# Changing a minibinder against a Fusarium Y3-like protein

The target is the glycan binding protein Y3-like domain-containing protein from Fusarium.

Target sequence: MYFATTFASLVVLAGSAAAGCHGSGITWPGGYHVFVAEAENECRRGRFTGTFGPNEEKYACVQYGNGVKLEFRVKNQNGGASFDLNDDDCLKELRKDIEGCPRGGNHQQSGWYFSADPNEGRC

Starting minibinder: LPDSELTFDQRMKRQIIKNIEAILAKYGKKSKLMRRIAKAVKAAKKAKKGGMSAKQLQSLLQQLIQEIQQ

Computed backbone of the complex, before any changes:
């Protein structure tokens, strides 16, 4: 992912949201398609859509089998205002971190932070 | 244009501009910063493509909020 690599090289980790693909950790077990479907479910059921307050982050953990958890995060990075996120934007942006990043990733888009990350363990 | 025909960045720009305009309507354009932001927003609305990004407009909104809180 060319632009994810560029974003990752420019992001300072000292309290800032990181951009780009994770360089270590587990990969999406069995490929990413089930995890895109899980992201879609979370977006369309309203977990990450509708109104976010200033700097509000919403989080979901989805259990996948015995030893893998999916962690999704979506944050309105505007400290001064509430904004709405629709289902389609939610899914489109989370898909980037799943399909574009073999070990999960995160990025900023239009003043929002999106993260999808496969991790060992249980929710 | 209806929201369904906009991109994500365009929808965010619309929301941010509405917030900036609401603050300026409530508090007026009393400082040099507030007048500069008002001018930048007028330019952003006139430029249907290109111009300021949603992130740049969010920065102007944040500055405006800080200005009215002082």
């Amino acid at each position: 992912m060319y632009f994810a690599t560029t974003f990752a090289s420019l992001v300072v980790l000292a309290g800032s949201a990181a951009a780009g693909c994770h360089g270590s950790g587990i990969t999406w077990p069995g490929g990413y398609h089930v995890f895109v479907a899980e992201a879609e479910n979370e977006c369309r059921r309203g977990r990450f859509t509708g109104t976010f307050g200033p700097n509000e982050e919403k989080y979901a953990c989805v259990q996948y089998g015995n030893g893998v958890k999916l962690e999704f995060r979506v944050k309105n990075q505007n400290g001064g205002a509430s904004f709405d996120l629709n289902d389609d934007d939610c899914l489109k942006e989370l898909r980037k971190d799943i399909e574009g990043c073999p070990r999960g990733g995160n990025h900023q888009q239009s003043g929002w932070y999106f993260s999808a990350d496969p991790n060992e363990g249980r929710c | 244009l209806p929201d369904s025909e906009l991109t994500f960045d365009q929808r965010m720009k619309r929301q941010i501009i509405k917030n900036i305009e609401a603050i300026l309507a409530k508090y007026g354009k009393k400082s040099k910063l507030m007048r500069r932001i008002a001018k930048a927003v007028k330019a952003a609305k006139k430029a249907k493509k290109g111009g300021m990004s949603a992130k740049q407009l969010q920065s102007l909104l944040q500055q405006l909020i800080q200005e009215i809180q002082q």

All structures and binding changes described here are a model's predictions, not measurements.

## F8Y

The predicted direction of binding for F8Y is downward. In the binder's first helix, F8 nestles among target residues L85, D89, E93, Q109, S110, W112 and F114. Tyrosine adds only a hydroxyl, yet the variant cannot be placed reliably, which suggests that this partly hydrophobic pocket accommodates the extra polar group poorly. The starting design remains the baseline.

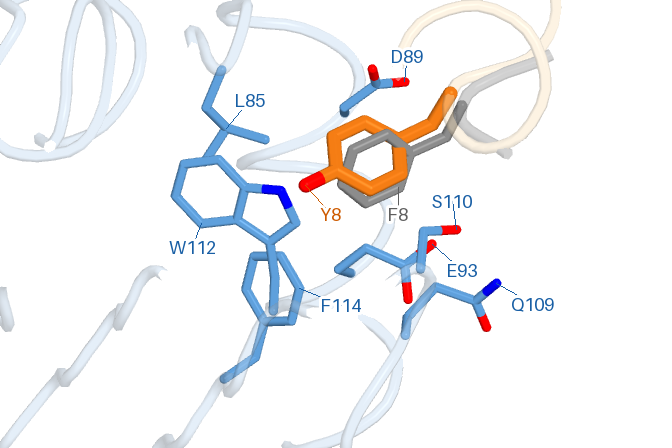
F8Y laid onto the earlier pose, with the old side chain gray, the new one orange and target residues including L85, W112 and F114 blue. These views use one predicted model apiece and draw its polar contacts as dashes; only those that persist from model to model count as bonds in the text.

## N19Q

Checked in silico, N19Q looks like an upgrade. On helix 1, N19 only grazes target A81, S82 and F83. Glutamine is one methylene longer, and that reach appears to let it hydrogen bond to the S82 backbone and rest against F83. This variant becomes the baseline.

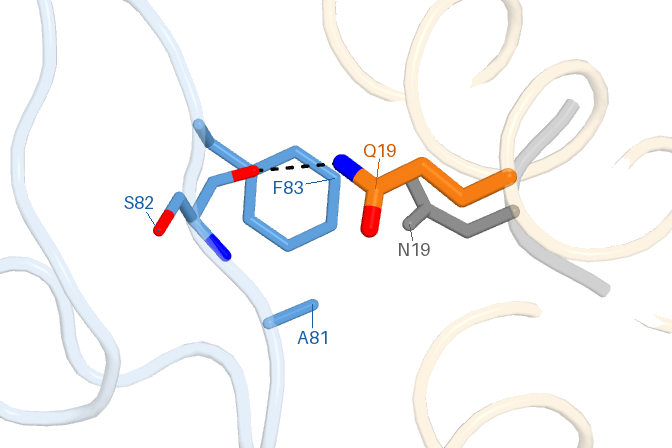
N19Q beside target A81, S82 and F83.

## S53T+S59A

When S53T+S59A is applied, predicted binding stays about the same. Binder position 53 lies in a loop and 59 in helix 3, and neither keeps contact with the target before or after. Neither change is kept.

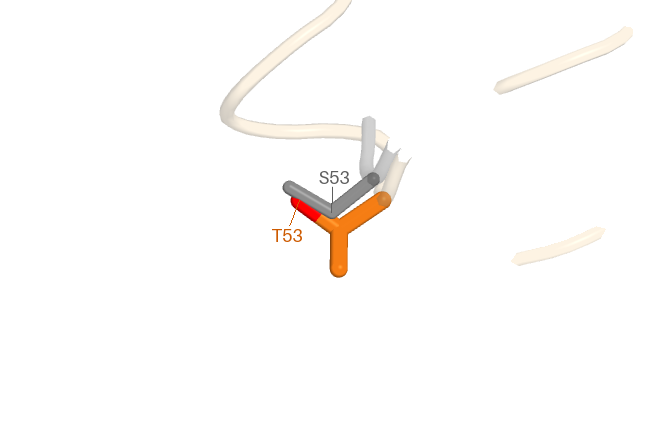
S53T, with no target residue close enough to draw.

## K18R

If the binder takes on K18R, its modelled engagement with the target will likely be preserved. This helix 1 position retains its positive charge and finds no lasting partner with either side chain. The baseline keeps K18.

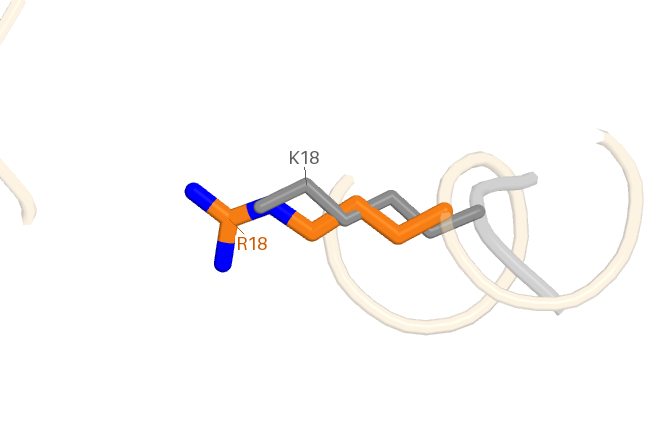
K18R, with no target residue near enough to show.

## R11E+M12T

R11E+M12T is predicted to weaken binding greatly. On helix 1, R11 forms a salt bridge with target D89, while M12 lies against target F83, S110 and W112. The variant has no dependable pose. Glutamate may repel D89 and threonine may be too short to replace methionine, but their effects cannot be separated here. Both are dropped.

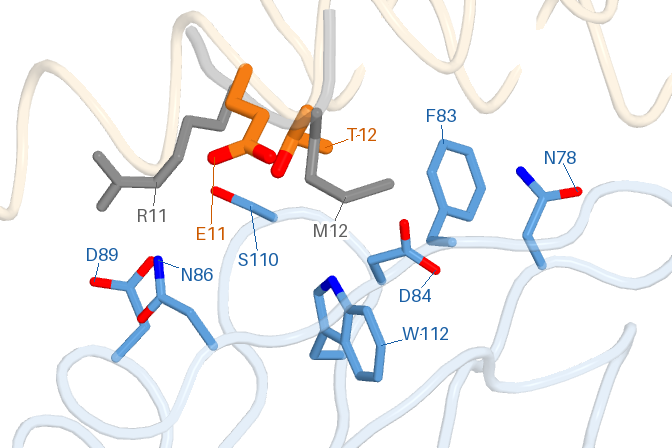
R11E+M12T with target residues including F83, D89, S110 and W112.

## I16L+Q58N

For I16L+Q58N, computed binding points downward. In the baseline, I16 on helix 1 touches target F83, and Q58 on helix 3 touches target N78 and hydrogen bonds to the backbone of target Q77. Altered branching or a shorter amide could disturb this fit, but the variant's placement is too uncertain to tell. The baseline stands.

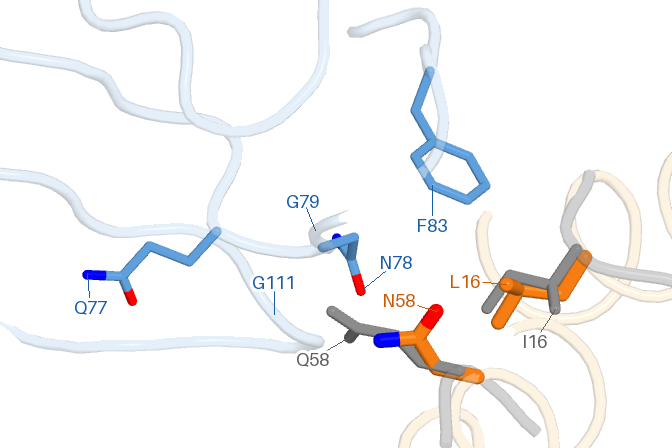
I16L+Q58N near target Q77, N78 and F83.

## S53T

Tested alone in silico, S53T looks like a wash. The binder's loop again makes no sustained contact with the target, and the change is not kept.

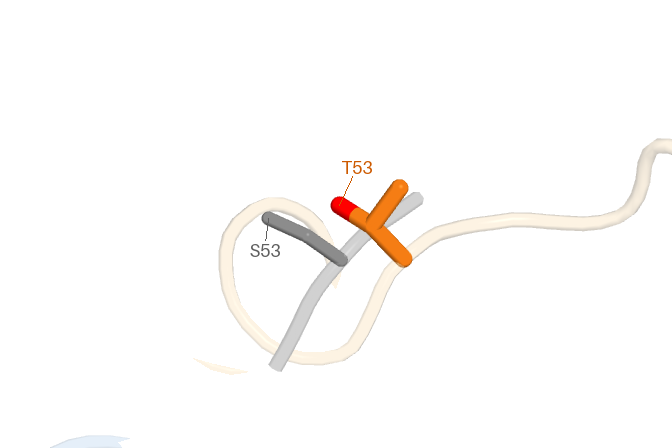
S53T, with no target residue within drawing distance.

## I16A+I68Q

When I16A+I68Q is applied, binding is expected to strengthen greatly. The smaller A16 still touches target F83, while position 68 on helix 3 has no steady partner before or after. Elsewhere, binder A54 and K55 settle against target S110 and binder Q58 hydrogen bonds to its backbone, although binder M12 loses target F83.

Less bulk at 16 may let the helices seat better, but neither change is tested alone, so the credit belongs to the pair. Both join N19Q in the baseline.

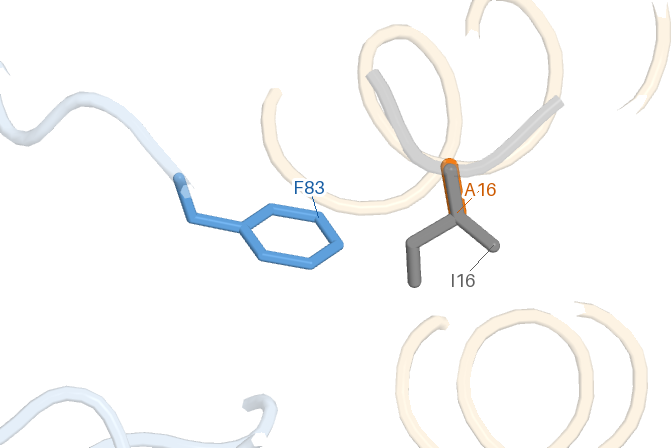
I16A beside target F83.

## D9N+A16G

If the binder takes on D9N+A16G, its predicted engagement is severely impaired. On helix 1, D9 hydrogen bonds to target S110, which N9 only brushes, and G16 scarcely reaches target F83. Helix 3 contacts also shift, with binder Q62 losing its bond to the backbone of target G80. Glycine removes the last side-chain carbon and may loosen the helix, though the lost charge at 9 could also matter. Neither change is kept.

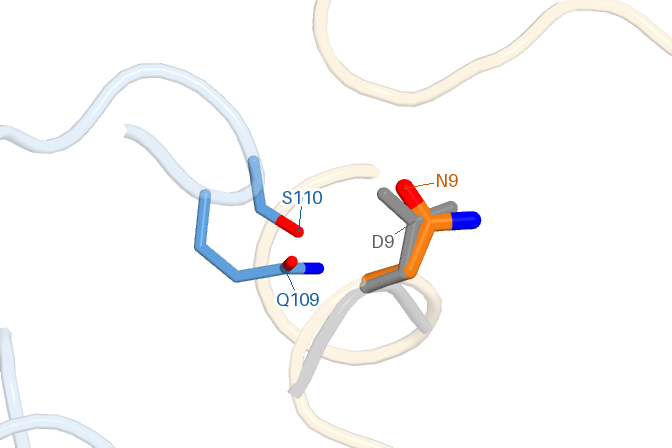
D9N with target Q109 and S110.

## Q58E+Q62R

Q58E+Q62R weakens modelled binding. On helix 3, E58 still touches target F83 and makes a backbone hydrogen bond with target N78, but the bond to the target's S110 backbone is gone. R62 merely skims the target's N78 to G80 loop, where Q62 made a hydrogen bond. Binder A54 and K55 also leave S110. Neutral amides may suit these backbone partners better than charged groups, and the baseline retains both glutamines.

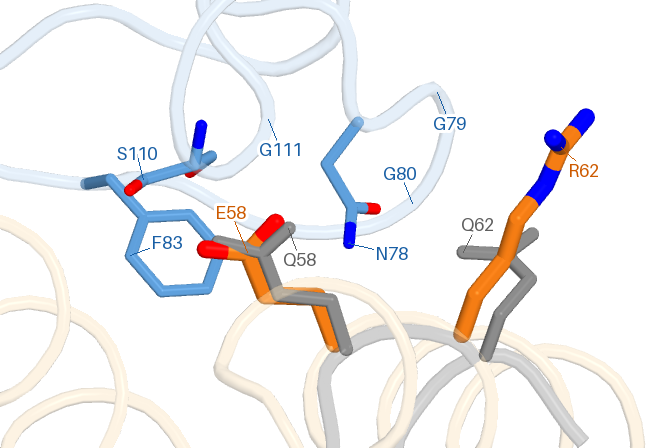
Q58E+Q62R with target residues including N78, G80, F83 and S110.

## M12S+Q58R

The predicted direction for M12S+Q58R is sharply downward. Binder S12 hardly reaches target S110 and W112, which methionine covered, and binder A16 loses target F83. R58 gives up the bond to target S110 and forms hydrogen bonds with target N76, N78 and G111. These new bonds apparently cannot repay the lost packing and the rearrangement, so the baseline holds.

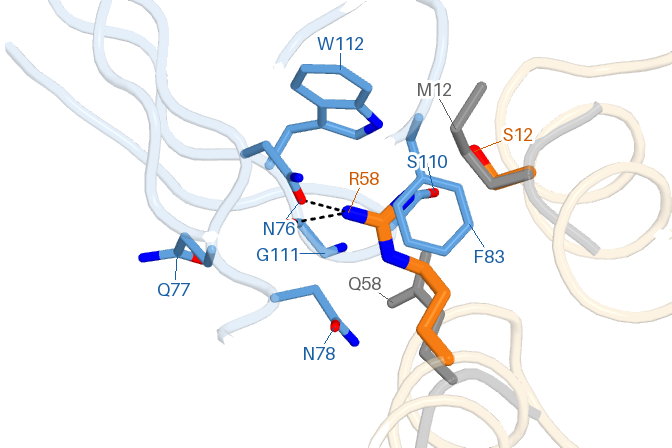
M12S+Q58R among target residues including N76, N78, S110, G111 and W112.

## R11Y

Checked computationally, R11Y looks like a downgrade. The binder's tyrosine leans on target N86, replacing the salt bridge to target D89. Binder M12 regains target F83, but binder A54 and K55 lose target S110. This single change suggests that a positive charge serves position 11 better than an aromatic ring, and R11 stays.

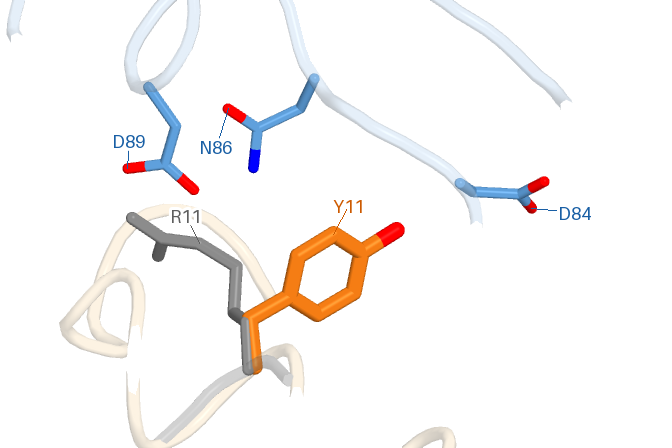
R11Y near target D84, N86 and D89.

## Q62H

With Q62H applied, binding is expected to persist essentially unchanged. The binder trades a hydrogen bond to the target's G80 backbone for packing against G79 and G80, with some reshuffling at binder K55 and Q58. Glycines leave the backbone accessible, so a ring lying against them may be a fair substitute. The baseline keeps Q62.

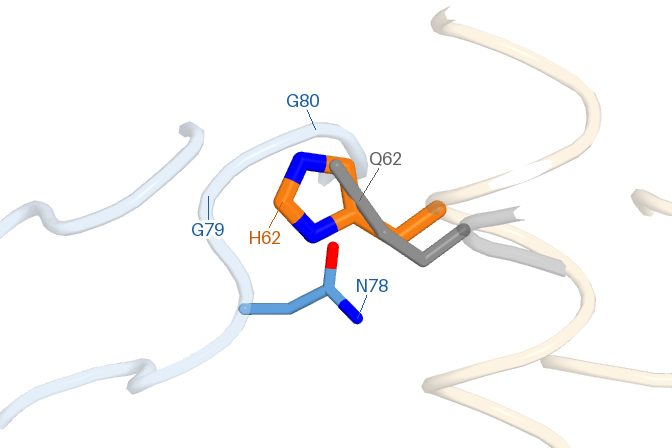
Q62H beside target N78, G79 and G80.

## F8E

If the binder takes on F8E, its computed engagement is badly impaired, and no trustworthy pose emerges. Glutamate removes the ring that meets target L85, W112 and F114, and would put a negative charge near target D89 and E93. Lost packing and repulsion probably both contribute. F8 is retained.

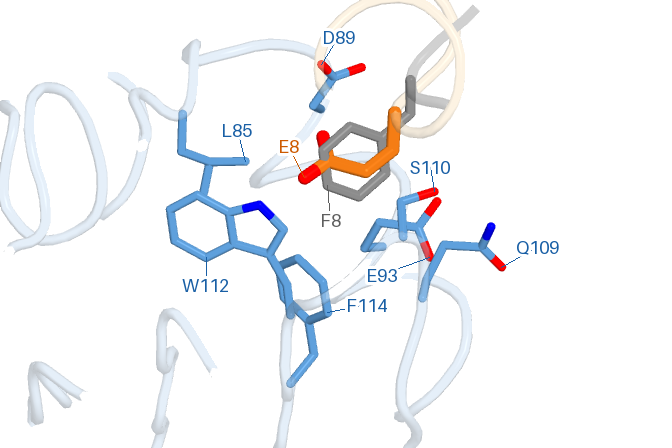
F8E laid onto the earlier pose, with target residues including D89, E93, W112 and F114.

## S31G+A54P

S31G+A54P is predicted to weaken binding. Binder loop position 31 has no stable target contact either way, and P54 on helix 3 touches target S110 as alanine did. Binder D9 gains a hydrogen bond to target Q109, but binder K55, Q58 and Q62 each give up an interaction. Glycine and proline both alter backbone flexibility, so either could shift helix 3. The pair is set aside.

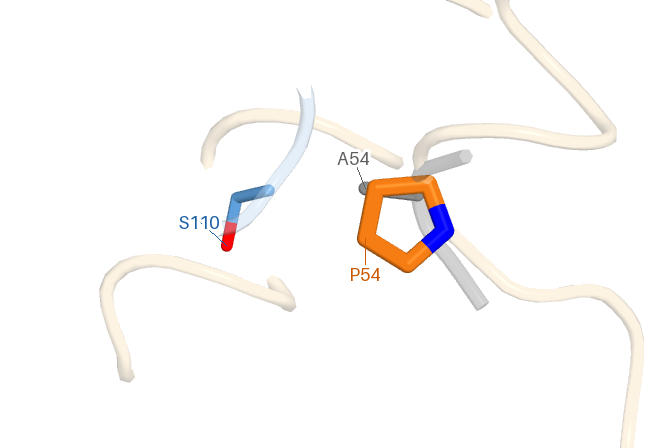
A54P next to target S110.

## F8L+Q15L

For F8L+Q15L, modelled binding moves downward. Binder L8 keeps most of the pocket contacts but no longer reaches target L85. Further along helix 1, L15 still touches target F83 but cannot make glutamine's hydrogen bond to the backbone of target D84. Binder Q62 also loses its bond to target G80. Any of these losses could contribute, and the baseline is unchanged.

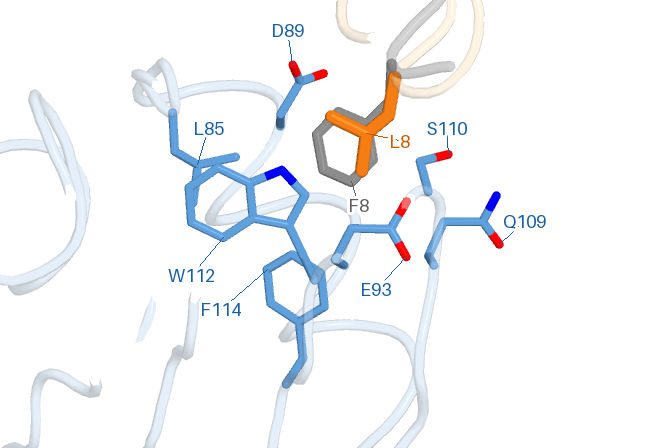
F8L among target residues including L85, W112 and F114.

## D9N+Q58N

In silico, D9N+Q58N looks like a major downgrade. Binder N9 keeps the hydrogen bond to target S110 this time. The shorter N58 retains target F83 but loses N78 and the S110 backbone, while binder A54, K55 and Q62 lose contacts too. Insufficient reach at 58 is a plausible cause, although both variants containing D9N fare much worse, so that charge may matter as well. Neither change is adopted.

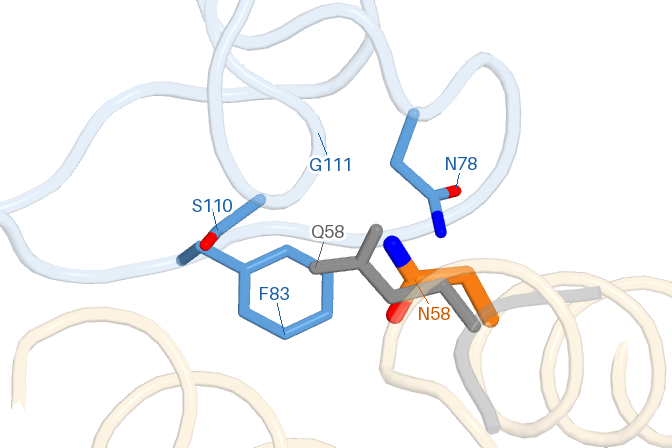
Q58N with target N78, F83, S110 and G111.

## N19Q+I16A+I68Q and what the target wants

The best design carries N19Q+I16A+I68Q. It has a confidently modelled interface and is predicted to bind far better than the start.

Final sequence: LPDSELTFDQRMKRQAIKQIEAILAKYGKKSKLMRRIAKAVKAAKKAKKGGMSAKQLQSLLQQLIQEQQQ

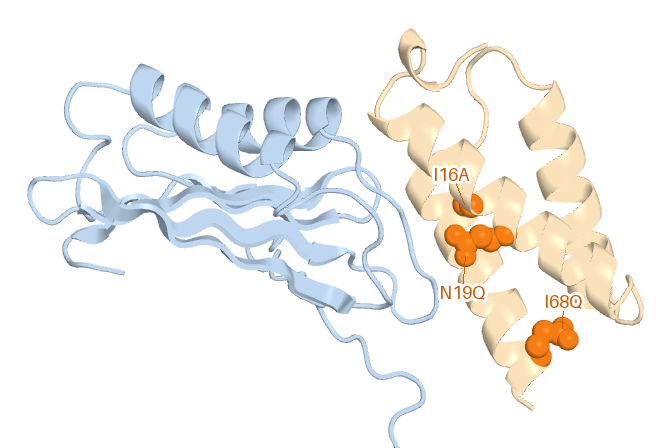
The whole final complex, with the target pale blue, the binder pale orange and side chains that differ from the start as orange spheres.

On binder helix 1, the predictions favor phenylalanine at 8 for the pocket around target L85, W112 and F114, and arginine at 11 opposite target D89. They also favor glutamine at 19, long enough to reach the target's S82 backbone. Single changes support these three choices. Paired changes suggest, less firmly, aspartate at 9 for target S110, methionine at 12 against target W112, glutamine at 15 for the target's D84 backbone, and a small alanine at 16 against target F83.

On helix 3, the favored arrangement has binder A54 and K55 against target S110, with Q58 bonding to its backbone. Binder L61 covers target A81 and F83, and binder I65 meets target G80. Position 62 accepts glutamine or histidine, and Q68 comes along with A16 without a steady contact of its own.

The predictions argue against tyrosine or glutamate at 8 and against giving up the positive charge at 11. Variants that shorten 12, replace Q58 or put glycine or proline into the contacting helices also fare worse, though always alongside a second change. Conservative changes at 18, 53 and 59, which lack lasting target contacts, bring no predicted gain.